# Shaping a minibinder against dihydroneopterin aldolase

The target is dihydroneopterin aldolase from Cardiobacterium, an enzyme of folate biosynthesis.

Target sequence: MNTQDIIYIHAIKVRTVIGILPHERAMKQTLIIDCELGTDTRAAGASDDIADALNYAAICDSITAFAASANYQLLEAFAEALAATLLEQYPAENIRLDIQKPGALEATREVGLRIYRARK

The target's site includes a short helix bearing Pro22, His23, Glu24 and Ala26, followed by Met27 and Lys28. Strands contribute Arg15, Gln29 and Thr30, and a loop supplies Gly103 through Glu106.

Starting binder: GEPEFSEKEILEAVAKDKELRSIYRFMMRARDEYLYYIPDTEENARLSREALRSYRILKRMLVELIAAKKAAQ

Predicted starting complex, target first:
């Protein structure tokens, strides 16, 4: 029934300061981000004009730049601020972020967070 | 003035201490990044220098914490 179009960018590698531990504050870590944006793509499909589409290259650059200047302690704070930033900058109706922190714990491959936020 | 430990002494300390291992893992990531970024572009040269700087900071943290833990024994 619900078939909203989605523009997605998967496996975006970003570098950021993240975590509470002193050594986490001293080195940027890589996060891996899947970003999915709900939007109606029919106008871009009809016109074949980039001006009518969500610019996924620009969005990827925005995500990378956001992370480069960020220094959050918690994945939750990073994700909340990133979602708010992207929804403010781009005309998407909603966003899903899947953020992976590889090697966060010795015995795990990664720790991660998935959030969904809608405009308004 | 910083404490000095041989590589063997560091490896022995980290083998038995989870906190030391966490710092050691970050130090080795910094080393791996330094080796990975061939400085053939301005961006890679910058990343290489950042990795080396991080390695030095993390090694100092590790060595100082090893010394502190030995003094607490």
């Amino acid at each position: 029934m619900n078939t909203q179009d989605i523009i997605y960018i998967h496996a975006i590698k970003v570098r950021t300061v993240i975590g509470i531990l002193p050594h986490e504050r001293a080195m940027k870590q890589t996060l891996i981000i899947d970003c999915e944006l709900g939007t109606d793509t029919r106008a871009a499909g009809a016109s074949d004009d980039i001006a009518d589409a969500l610019n996924y290259a620009a969005i990827c650059d925005s995500i990378t730049a956001f992370a480069a200047s960020a220094n959050y302690q918690l994945l939750e704070a990073f994700a909340e601020a990133l979602a708010a930033t992207l929804l403010e900058q781009y005309p998407a109706e909603n966003i899903r972020l899947d953020i992976q922190k590889p090697g966060a714990l010795e015995a795990t491959r990664e720790v991660g967070l998935r959030i969904y936020r809608a405009r308004k | 003035g910083e404490p000095e430990f041989s590589e063997k002494e560091i490896l022995e300390a980290v083998a038995k201490d989870k906190e030391l291992r966490s710092i050691y893992r970050f130090m080795m990531r910094a080393r791996d990044e330094y080796l990975y970024y061939i400085p053939d572009t301005e961006e890679n040269a910058r990343l290489s220098r950042e990795a080396l700087r991080s390695y030095r900071i993390l090694k100092r943290m590790l060595v100082e914490l090893i010394a502190a833990k030995k003094a607490a024994q």

This 73-residue binder meets the site with its second and third helices. Each variant adds substitutions to the template, meaning the best design so far. All structures and outcomes are computed predictions, not measurements.

## Variant 1

Q: Binder Phe26 packs against target His23, Glu24 and Gln29, binder Leu47 grazes target Arg15, and binder Leu58 meets target His23 and Met27. Is the Phe26→Tyr, Leu47→Glu, Leu58→Ile variant predicted to bind worse than the starting design?

A: No, better, and it becomes the template. Tyr26 keeps the ring's contacts, reaches target Met27 and hydrogen-bonds to target Glu24 and Gln29. Ile58 adds target Ala26, while Glu47 stays peripheral. The new hydroxyl plausibly helps by pairing with polar groups around the ring, though its contribution is not isolated.

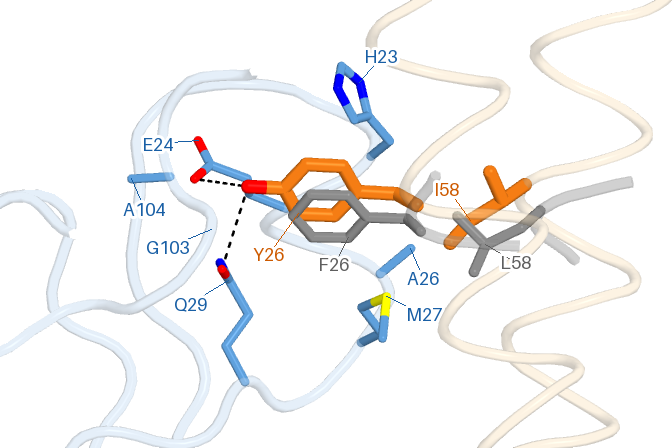
Phe26→Tyr and Leu58→Ile, with old side chains gray, new ones orange, and target residues including His23, Glu24, Met27 and Gln29 blue. The close-ups each come from a single predicted structure, whose polar contacts are dashed; a bond that most other predictions lack is treated as absent in the text.

## Variant 2

Q: In helix 2, binder Arg29 hydrogen-bonds to the target's Gly103 backbone, and binder Ala30 rests on target Met27. How do Arg29→Gln and Ala30→Val affect predicted binding strength?

A: It falls sharply, and no reliable bound arrangement emerges. Glutamine may be too short to reach the loop, or the branched valine may crowd target Met27.

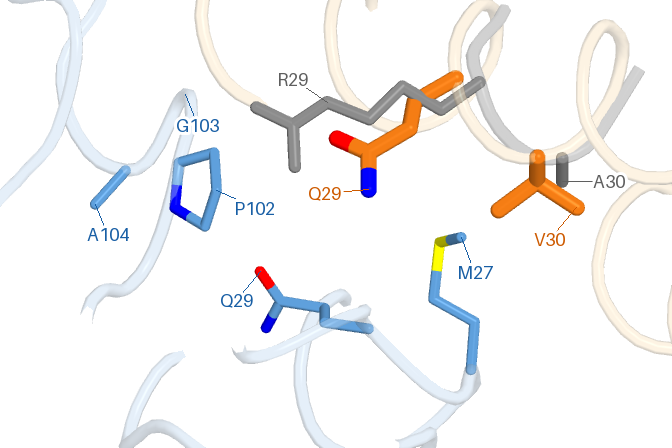
Arg29→Gln and Ala30→Val, overlaid on the template's pose beside target Met27 and Gly103.

## Variant 3

Q: Binder Arg21 forms a salt bridge with target Glu106, binder Arg25 bonds to the target's Gly103 backbone, and binder Tyr26 bonds to target Glu24 and Gln29. Should we expect worse binding from Arg21→Leu, Arg25→Tyr and Tyr26→Leu?

A: Yes, far worse, with the binder's placement uncertain. Removing positive charges near an acidic residue, along with the tyrosine's ring and hydroxyl, probably undermines several anchors at once.

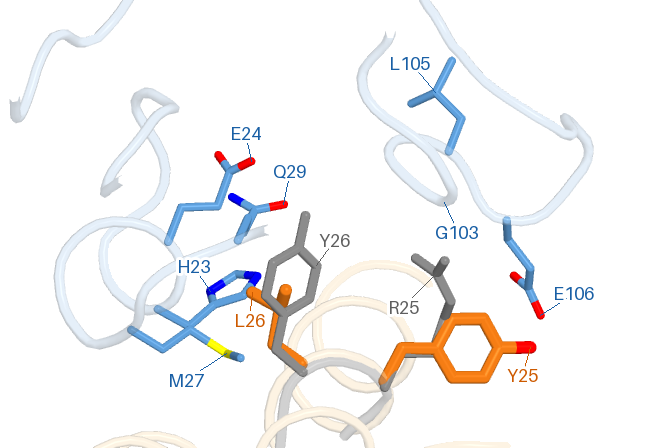
Arg25→Tyr and Tyr26→Leu, overlaid on the template's pose near target Glu24, Gln29, Gly103 and Glu106.

## Variant 4

Q: Binder Arg21 pairs with target Glu106, binder Ile23 touches target His23, and binder Ile57 skims target Ala26. Would ordering Arg21→Lys, Ile23→Leu and Ile57→Phe give a better predicted binder?

A: No, a much worse one. Lys21 and Leu23 keep their partners, and Phe57 lies against target Ala26. However, binder Ser22 trades target His23 for the Ala104 backbone, and binder Ala30 and Ser54 lose contacts. The interface appears to shift, and new contacts elsewhere seem not to compensate.

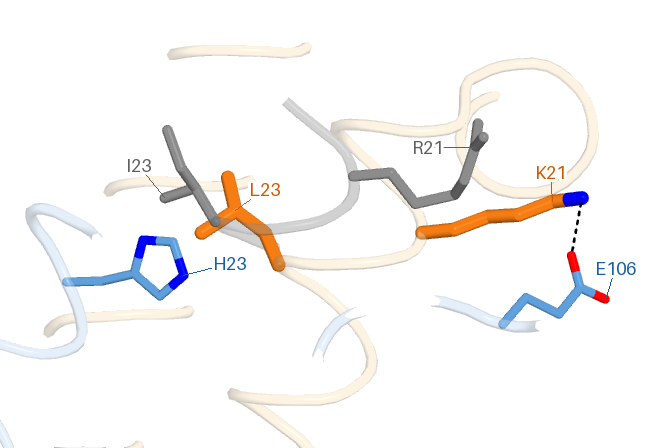
Arg21→Lys and Ile23→Leu beside target His23 and Glu106.

## Variant 5

Q: Binder Glu33 forms a salt bridge with target Arg15, binder Glu50 brushes target Lys28, and binder Ile58 covers target His23, Ala26 and Met27. Is predicted binding impaired by Glu33→Tyr, Glu50→Pro and Ile58→Val?

A: Yes, severely, and no dependable complex results. Proline may distort helix 3, while tyrosine cannot form the salt bridge and valine offers less packing surface.

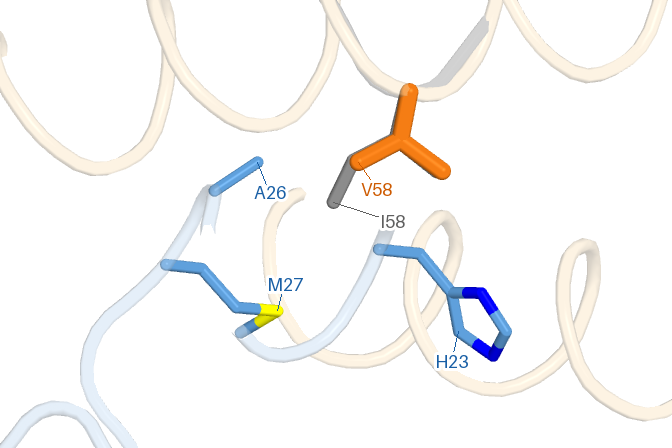
Ile58→Val, overlaid on the template's pose against target His23, Ala26 and Met27.

## Variant 6

Q: Binder Arg21 pairs with target Glu106, while binder Ser22 and Ile23 hold target His23 through a hydrogen bond and packing. With Arg21→Gln, Ser22→Ala and Ile23→Val, would you expect a stronger or weaker binder?

A: Much weaker, with no trustworthy placement. The substitutions remove a charge, a hydroxyl and some bulk, which together probably loosen this end of helix 2.

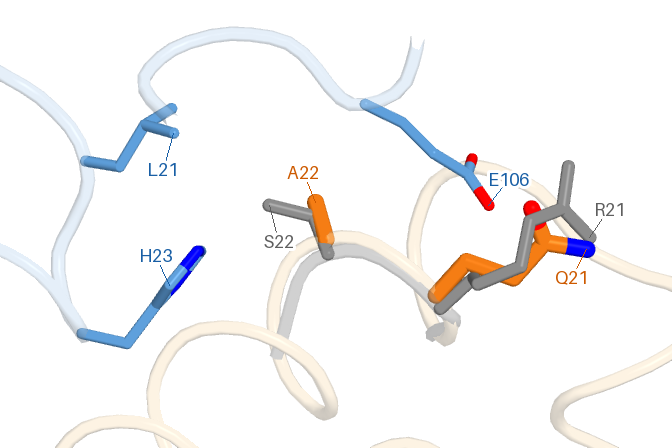
Arg21→Gln and Ser22→Ala, overlaid on the template's pose near target Leu21, His23 and Glu106.

## Variant 7

Q: Binder Glu4, in a loop, has no steady partner; binder Tyr26 bonds to target Glu24 and Gln29, and binder Glu33 pairs with target Arg15. Is the Glu4→Gln, Tyr26→Thr, Glu33→Asp variant predicted to bind worse than the template?

A: Yes, far worse, and its contacts are unresolved. Threonine probably cannot fill the ring's space, and aspartate keeps the charge but may lack the reach.

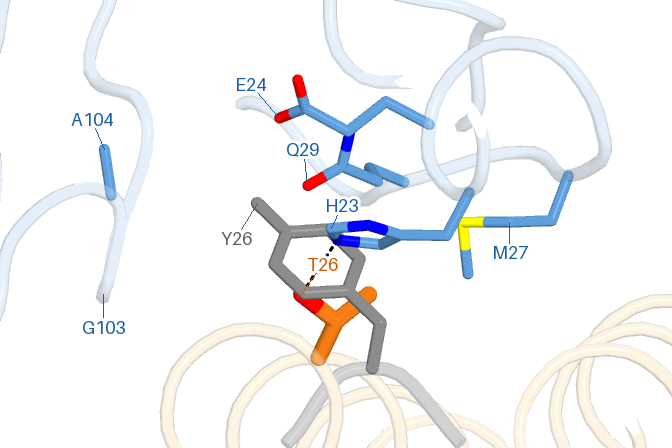
Tyr26→Thr among target His23, Glu24, Met27 and Gln29.

## Variant 8

Q: Binder Ile23 touches target His23, while binder Arg25 bonds to the target's Gly103 backbone and leans on its Glu106. What do Ile23→Leu and Arg25→Ala do to predicted binding strength?

A: It drops greatly. Leu23 still meets target His23, but Ala25 has no lasting contact. Binder Ser22 switches to target Ala104 and binder Ala30 leaves target Met27, as in variant 4. Both variants contain Leu23, so it may share responsibility with the missing arginine.

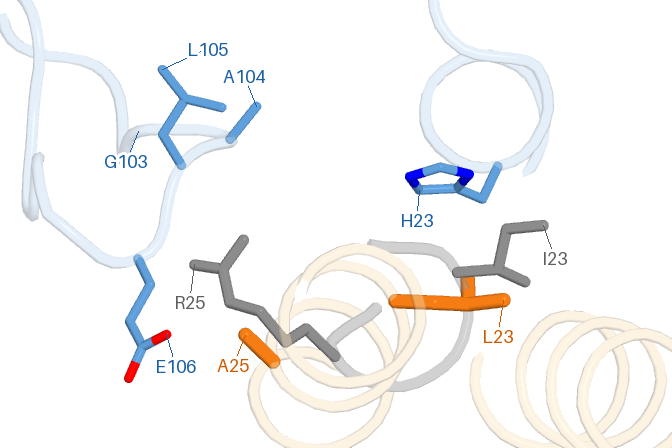
Arg25→Ala and Ile23→Leu near target His23, Gly103 and Glu106.

## Variant 9

Q: Binder Glu33 pairs with target Arg15, and binder Glu50 just reaches target Lys28. Should the Glu33→Met, Glu50→Tyr variant be expected to bind worse than the template?

A: Yes, much worse, without a convincing bound orientation. Losing acidic groups near two basic target residues is a plausible cause, though the substitutions cannot be separated.

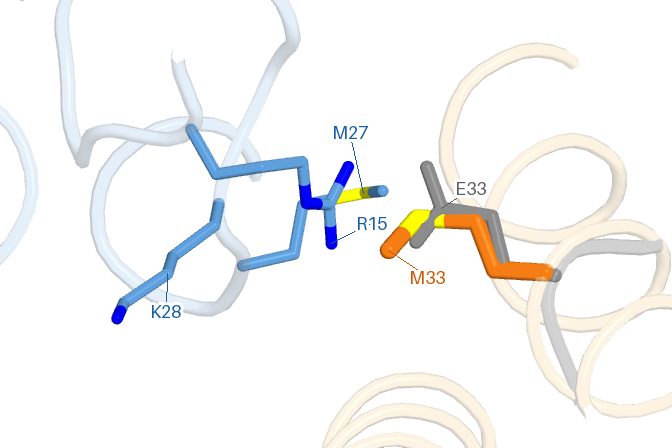
Glu33→Met, overlaid on the template's pose beside target Arg15, Met27 and Lys28.

## Variant 10

Q: Binder Tyr26 bonds to target Glu24 and Gln29, binder Arg29 to target Gly103, and binder Glu33 pairs with target Arg15. Would Tyr26→Phe, Arg29→Ala and Glu33→Arg deliver a better predicted binder?

A: No, a far worse one that cannot be placed reliably. The side chains at 26 and 29 lose their hydrogen-bonding groups, and Arg33 may repel target Arg15.

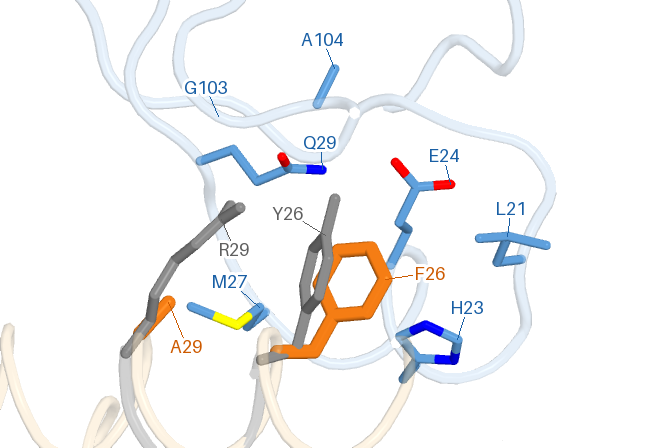
Tyr26→Phe and Arg29→Ala, overlaid on the template's pose near target Glu24, Gln29 and Gly103.

## Variant 11

Q: Binder Glu33 pairs with target Arg15, binder Ile57 grazes target Ala26, and binder Met61 covers target Pro22 and His23. Is modelled binding impaired by Glu33→Met, Ile57→Trp and Met61→Ser?

A: Yes, heavily. Met33 touches target Arg15 without pairing charges, Trp57 rests on target Ala26, and Ser61 has no stable contact. Extra bulk at 57 apparently cannot offset the lost salt bridge and methionine packing.

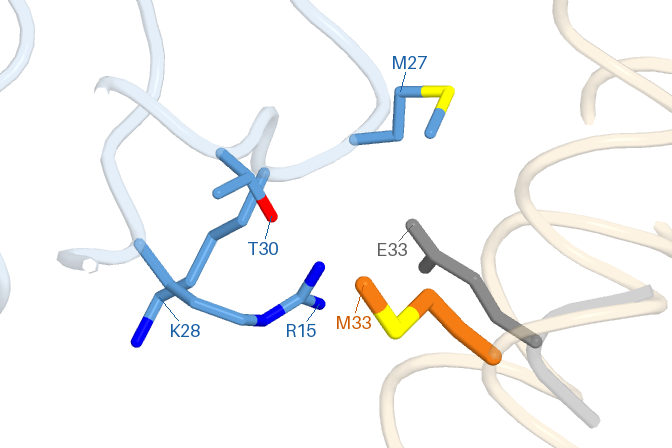
Glu33→Met beside target Arg15, Met27, Lys28 and Thr30.

## Variant 12

Q: Binder Glu4 lacks a steady contact, binder Tyr26 bonds to target Glu24 and Gln29, and binder Ile57 skims target Ala26. Would Glu4→Gln, Tyr26→His and Ile57→Thr make predicted binding stronger or weaker?

A: Far weaker. His26 packs against the same residues but bonds to target His23 and Gln29, giving up the Glu24 bond. Gln4 and Thr57 gain nothing, and binder Ala30 leaves target Met27. The smaller ring may fit this patch less well.

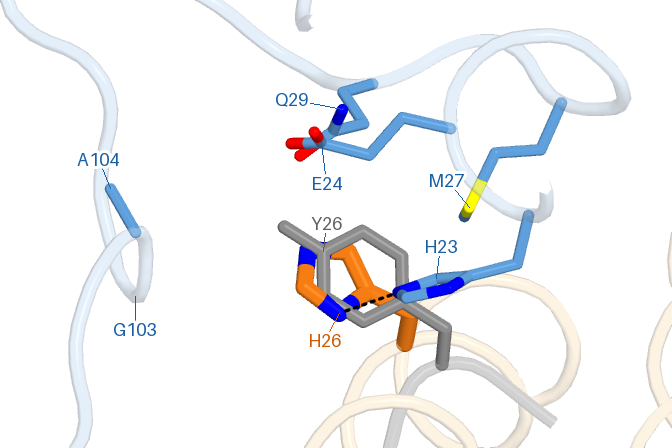
Tyr26→His among target His23, Glu24, Met27 and Gln29.

## Variant 13

Q: Binder Tyr26 and Ile58 both contact target His23 and Met27, while binder Glu33 pairs with target Arg15. Is the Tyr26→His, Glu33→Met, Ile58→Tyr variant a worse predicted binder than the template?

A: Yes, by a wide margin, and its position is uncertain. His26 and Met33 have each appeared in poor variants already, and tyrosine may be too large for position 58.

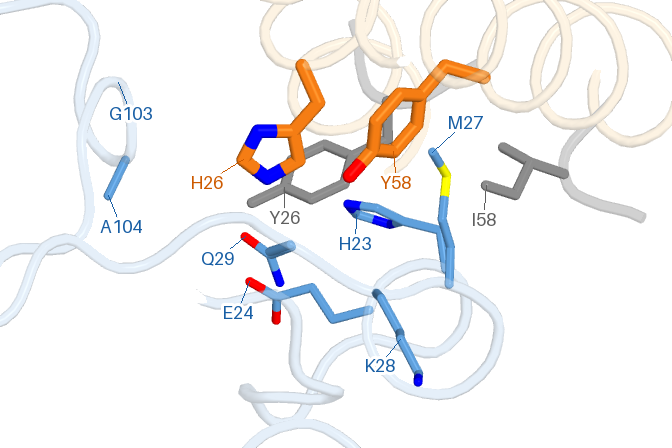
Tyr26→His and Ile58→Tyr near target His23, Glu24, Met27 and Gln29.

## Variant 14

Q: Binder Glu4 has no regular partner, binder Tyr26 bonds to target Glu24 and Gln29, and binder Ile58 covers target His23, Ala26 and Met27. What is the impact of Glu4→Asn, Tyr26→Phe and Ile58→Leu on computed binding strength?

A: It decreases. Asn4 remains unengaged, and Phe26 and Leu58 keep the same packing partners. The tyrosine's hydrogen bonds vanish, as does binder Arg25's contact with target Glu106. This partial reversal of variant 1 supports a role for the hydroxyl without isolating it.

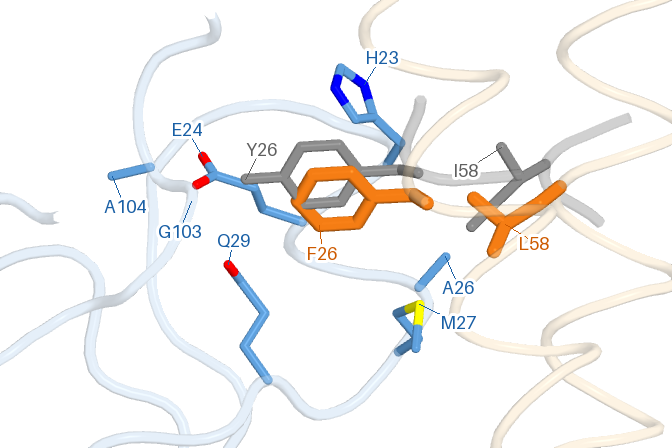
Tyr26→Phe and Ile58→Leu near target His23, Glu24, Ala26, Met27 and Gln29.

## Variant 15

Q: Binder Arg25 bonds to target Gly103, and binder Glu47 brushes target Arg15. Binder Ser54 sits against target Met27 and bonds to the target's Ala26 backbone. Should we expect worse binding from Arg25→Thr, Glu47→Gln and Ser54→Phe?

A: Yes, far worse, with no credible complex. Threonine likely falls short of the loop, while phenylalanine lacks serine's hydroxyl and may clash with the target.

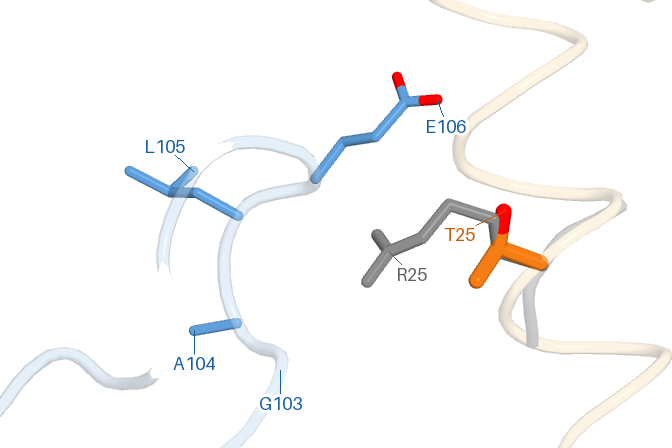
Arg25→Thr, overlaid on the template's pose beside target Gly103 through Glu106.

## Variant 16

Q: Binder Tyr37, in the loop after helix 2, grazes target Arg15, and binder Leu65, in helix 3, has no steady target contact. Would ordering Tyr37→Thr and Leu65→Ala give a better predicted binder?

A: Yes, and this becomes the template. Neither Thr37 nor Ala65 consistently touches the target, so the contacts do not explain the gain.

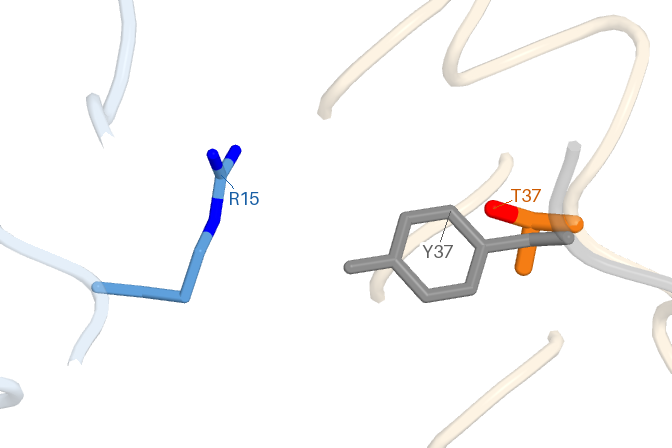
Tyr37→Thr near target Arg15.

## Variant 17

Q: Binder Arg25 and Ser54 bond to the target backbone at Gly103 and Ala26 respectively, and binder Glu33 pairs with target Arg15. Is predicted binding impaired by Arg25→Asn, Glu33→Arg and Ser54→Thr?

A: Yes, greatly, leaving the arrangement unresolved. Asparagine may miss the loop, Arg33 would face a like charge, and threonine's extra methyl could crowd target Met27.

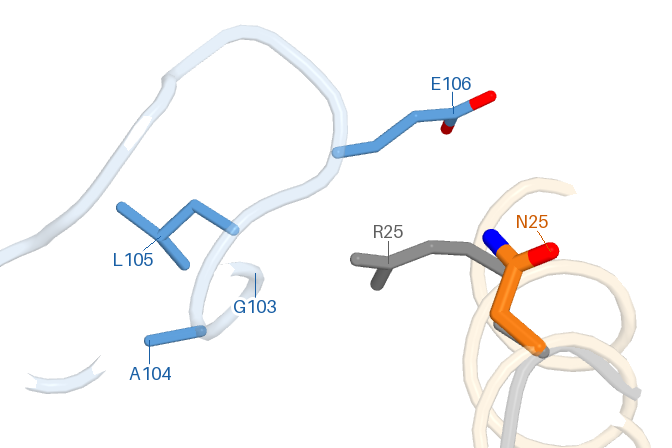
Arg25→Asn, overlaid on the template's pose beside target Gly103 through Glu106.

## Variant 18

Q: Binder Tyr26 bonds to target Glu24 and Gln29, binder Glu33 pairs with target Arg15, and binder Glu64 has no lasting contact. With Tyr26→Thr, Glu33→Gln and Glu64→Thr, would you expect a stronger or weaker binder?

A: Much weaker, with no dependable placement. As in variant 7, losing the aromatic ring is a likely cause, perhaps compounded here by the missing charge at 33.

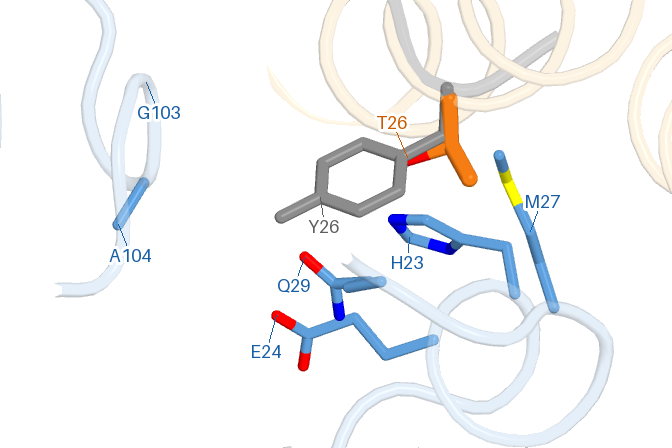
Tyr26→Thr among target His23, Glu24, Met27 and Gln29.

## Variant 19

Q: Binder Arg29 bonds to target Gly103, binder Glu33 pairs with target Arg15, and binder Tyr36, in helix 2, has no steady partner. Is the Arg29→Met, Glu33→Asn, Tyr36→Glu variant predicted to bind worse than the template?

A: No, better, and it is carried forward. Met29 packs against target Met27 and Gly103. Asn33 touches target Arg15 and bonds to the target's Lys28 backbone. Glu36 takes over the salt bridge to target Arg15, which also gains a hydrogen bond from binder Thr37. Relocating the acid may explain why replacing Glu33 is tolerated here, unlike in earlier variants.

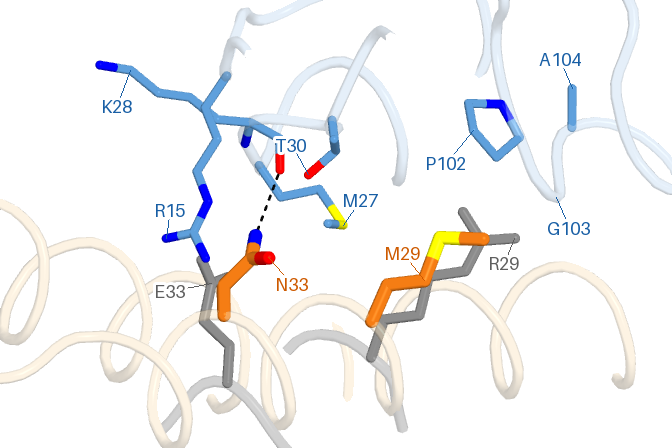
Arg29→Met and Glu33→Asn near target Arg15, Met27, Lys28 and Gly103.

## What this target wants

Variant 19 is the best design overall and is predicted to bind far better than the start. It combines the substitutions of variants 1, 16 and 19.

Final binder: GEPEFSEKEILEAVAKDKELRSIYRYMMMARDNYLETIPDTEENARESREALRSYRIIKRMLVEAIAAKKAAQ

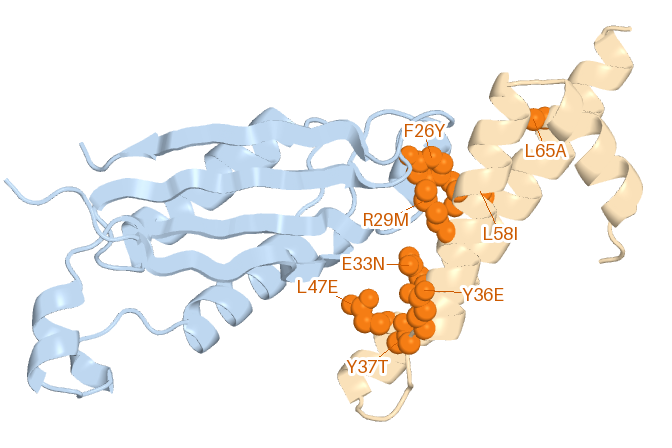
The final complex, with the target pale blue, the binder pale orange, and side chains that differ from the start as orange spheres.

Because substitutions always come in groups, preferences at single positions are inferences. At the centre, the predictions favor tyrosine at binder position 26, combining ring packing with hydrogen bonds to target Glu24 and Gln29. Around it, they favor hydrophobic Ile23, Met29, Ile58 and Met61 over the target's Pro22 to Met27 stretch, with small Ser22, Ala30 and Ser54 where the chains approach closely.

On the flanks, they favor complementary charges. Binder Arg21 and Arg25 engage the target's Glu106 and Gly103 backbone. An acid faces target Arg15, either from binder position 33 or, in the best design, from 36 alongside Asn33 and Thr37.

The predictions disfavor variants that replace binder Tyr26, shorten Arg25 or Met61, put aromatic bulk at 54 or 58, introduce proline into helix 3, or leave target Arg15 without an acidic partner. Even a conservative swap such as Ile23→Leu deserves caution, since neighbouring contacts can shift while its own survive.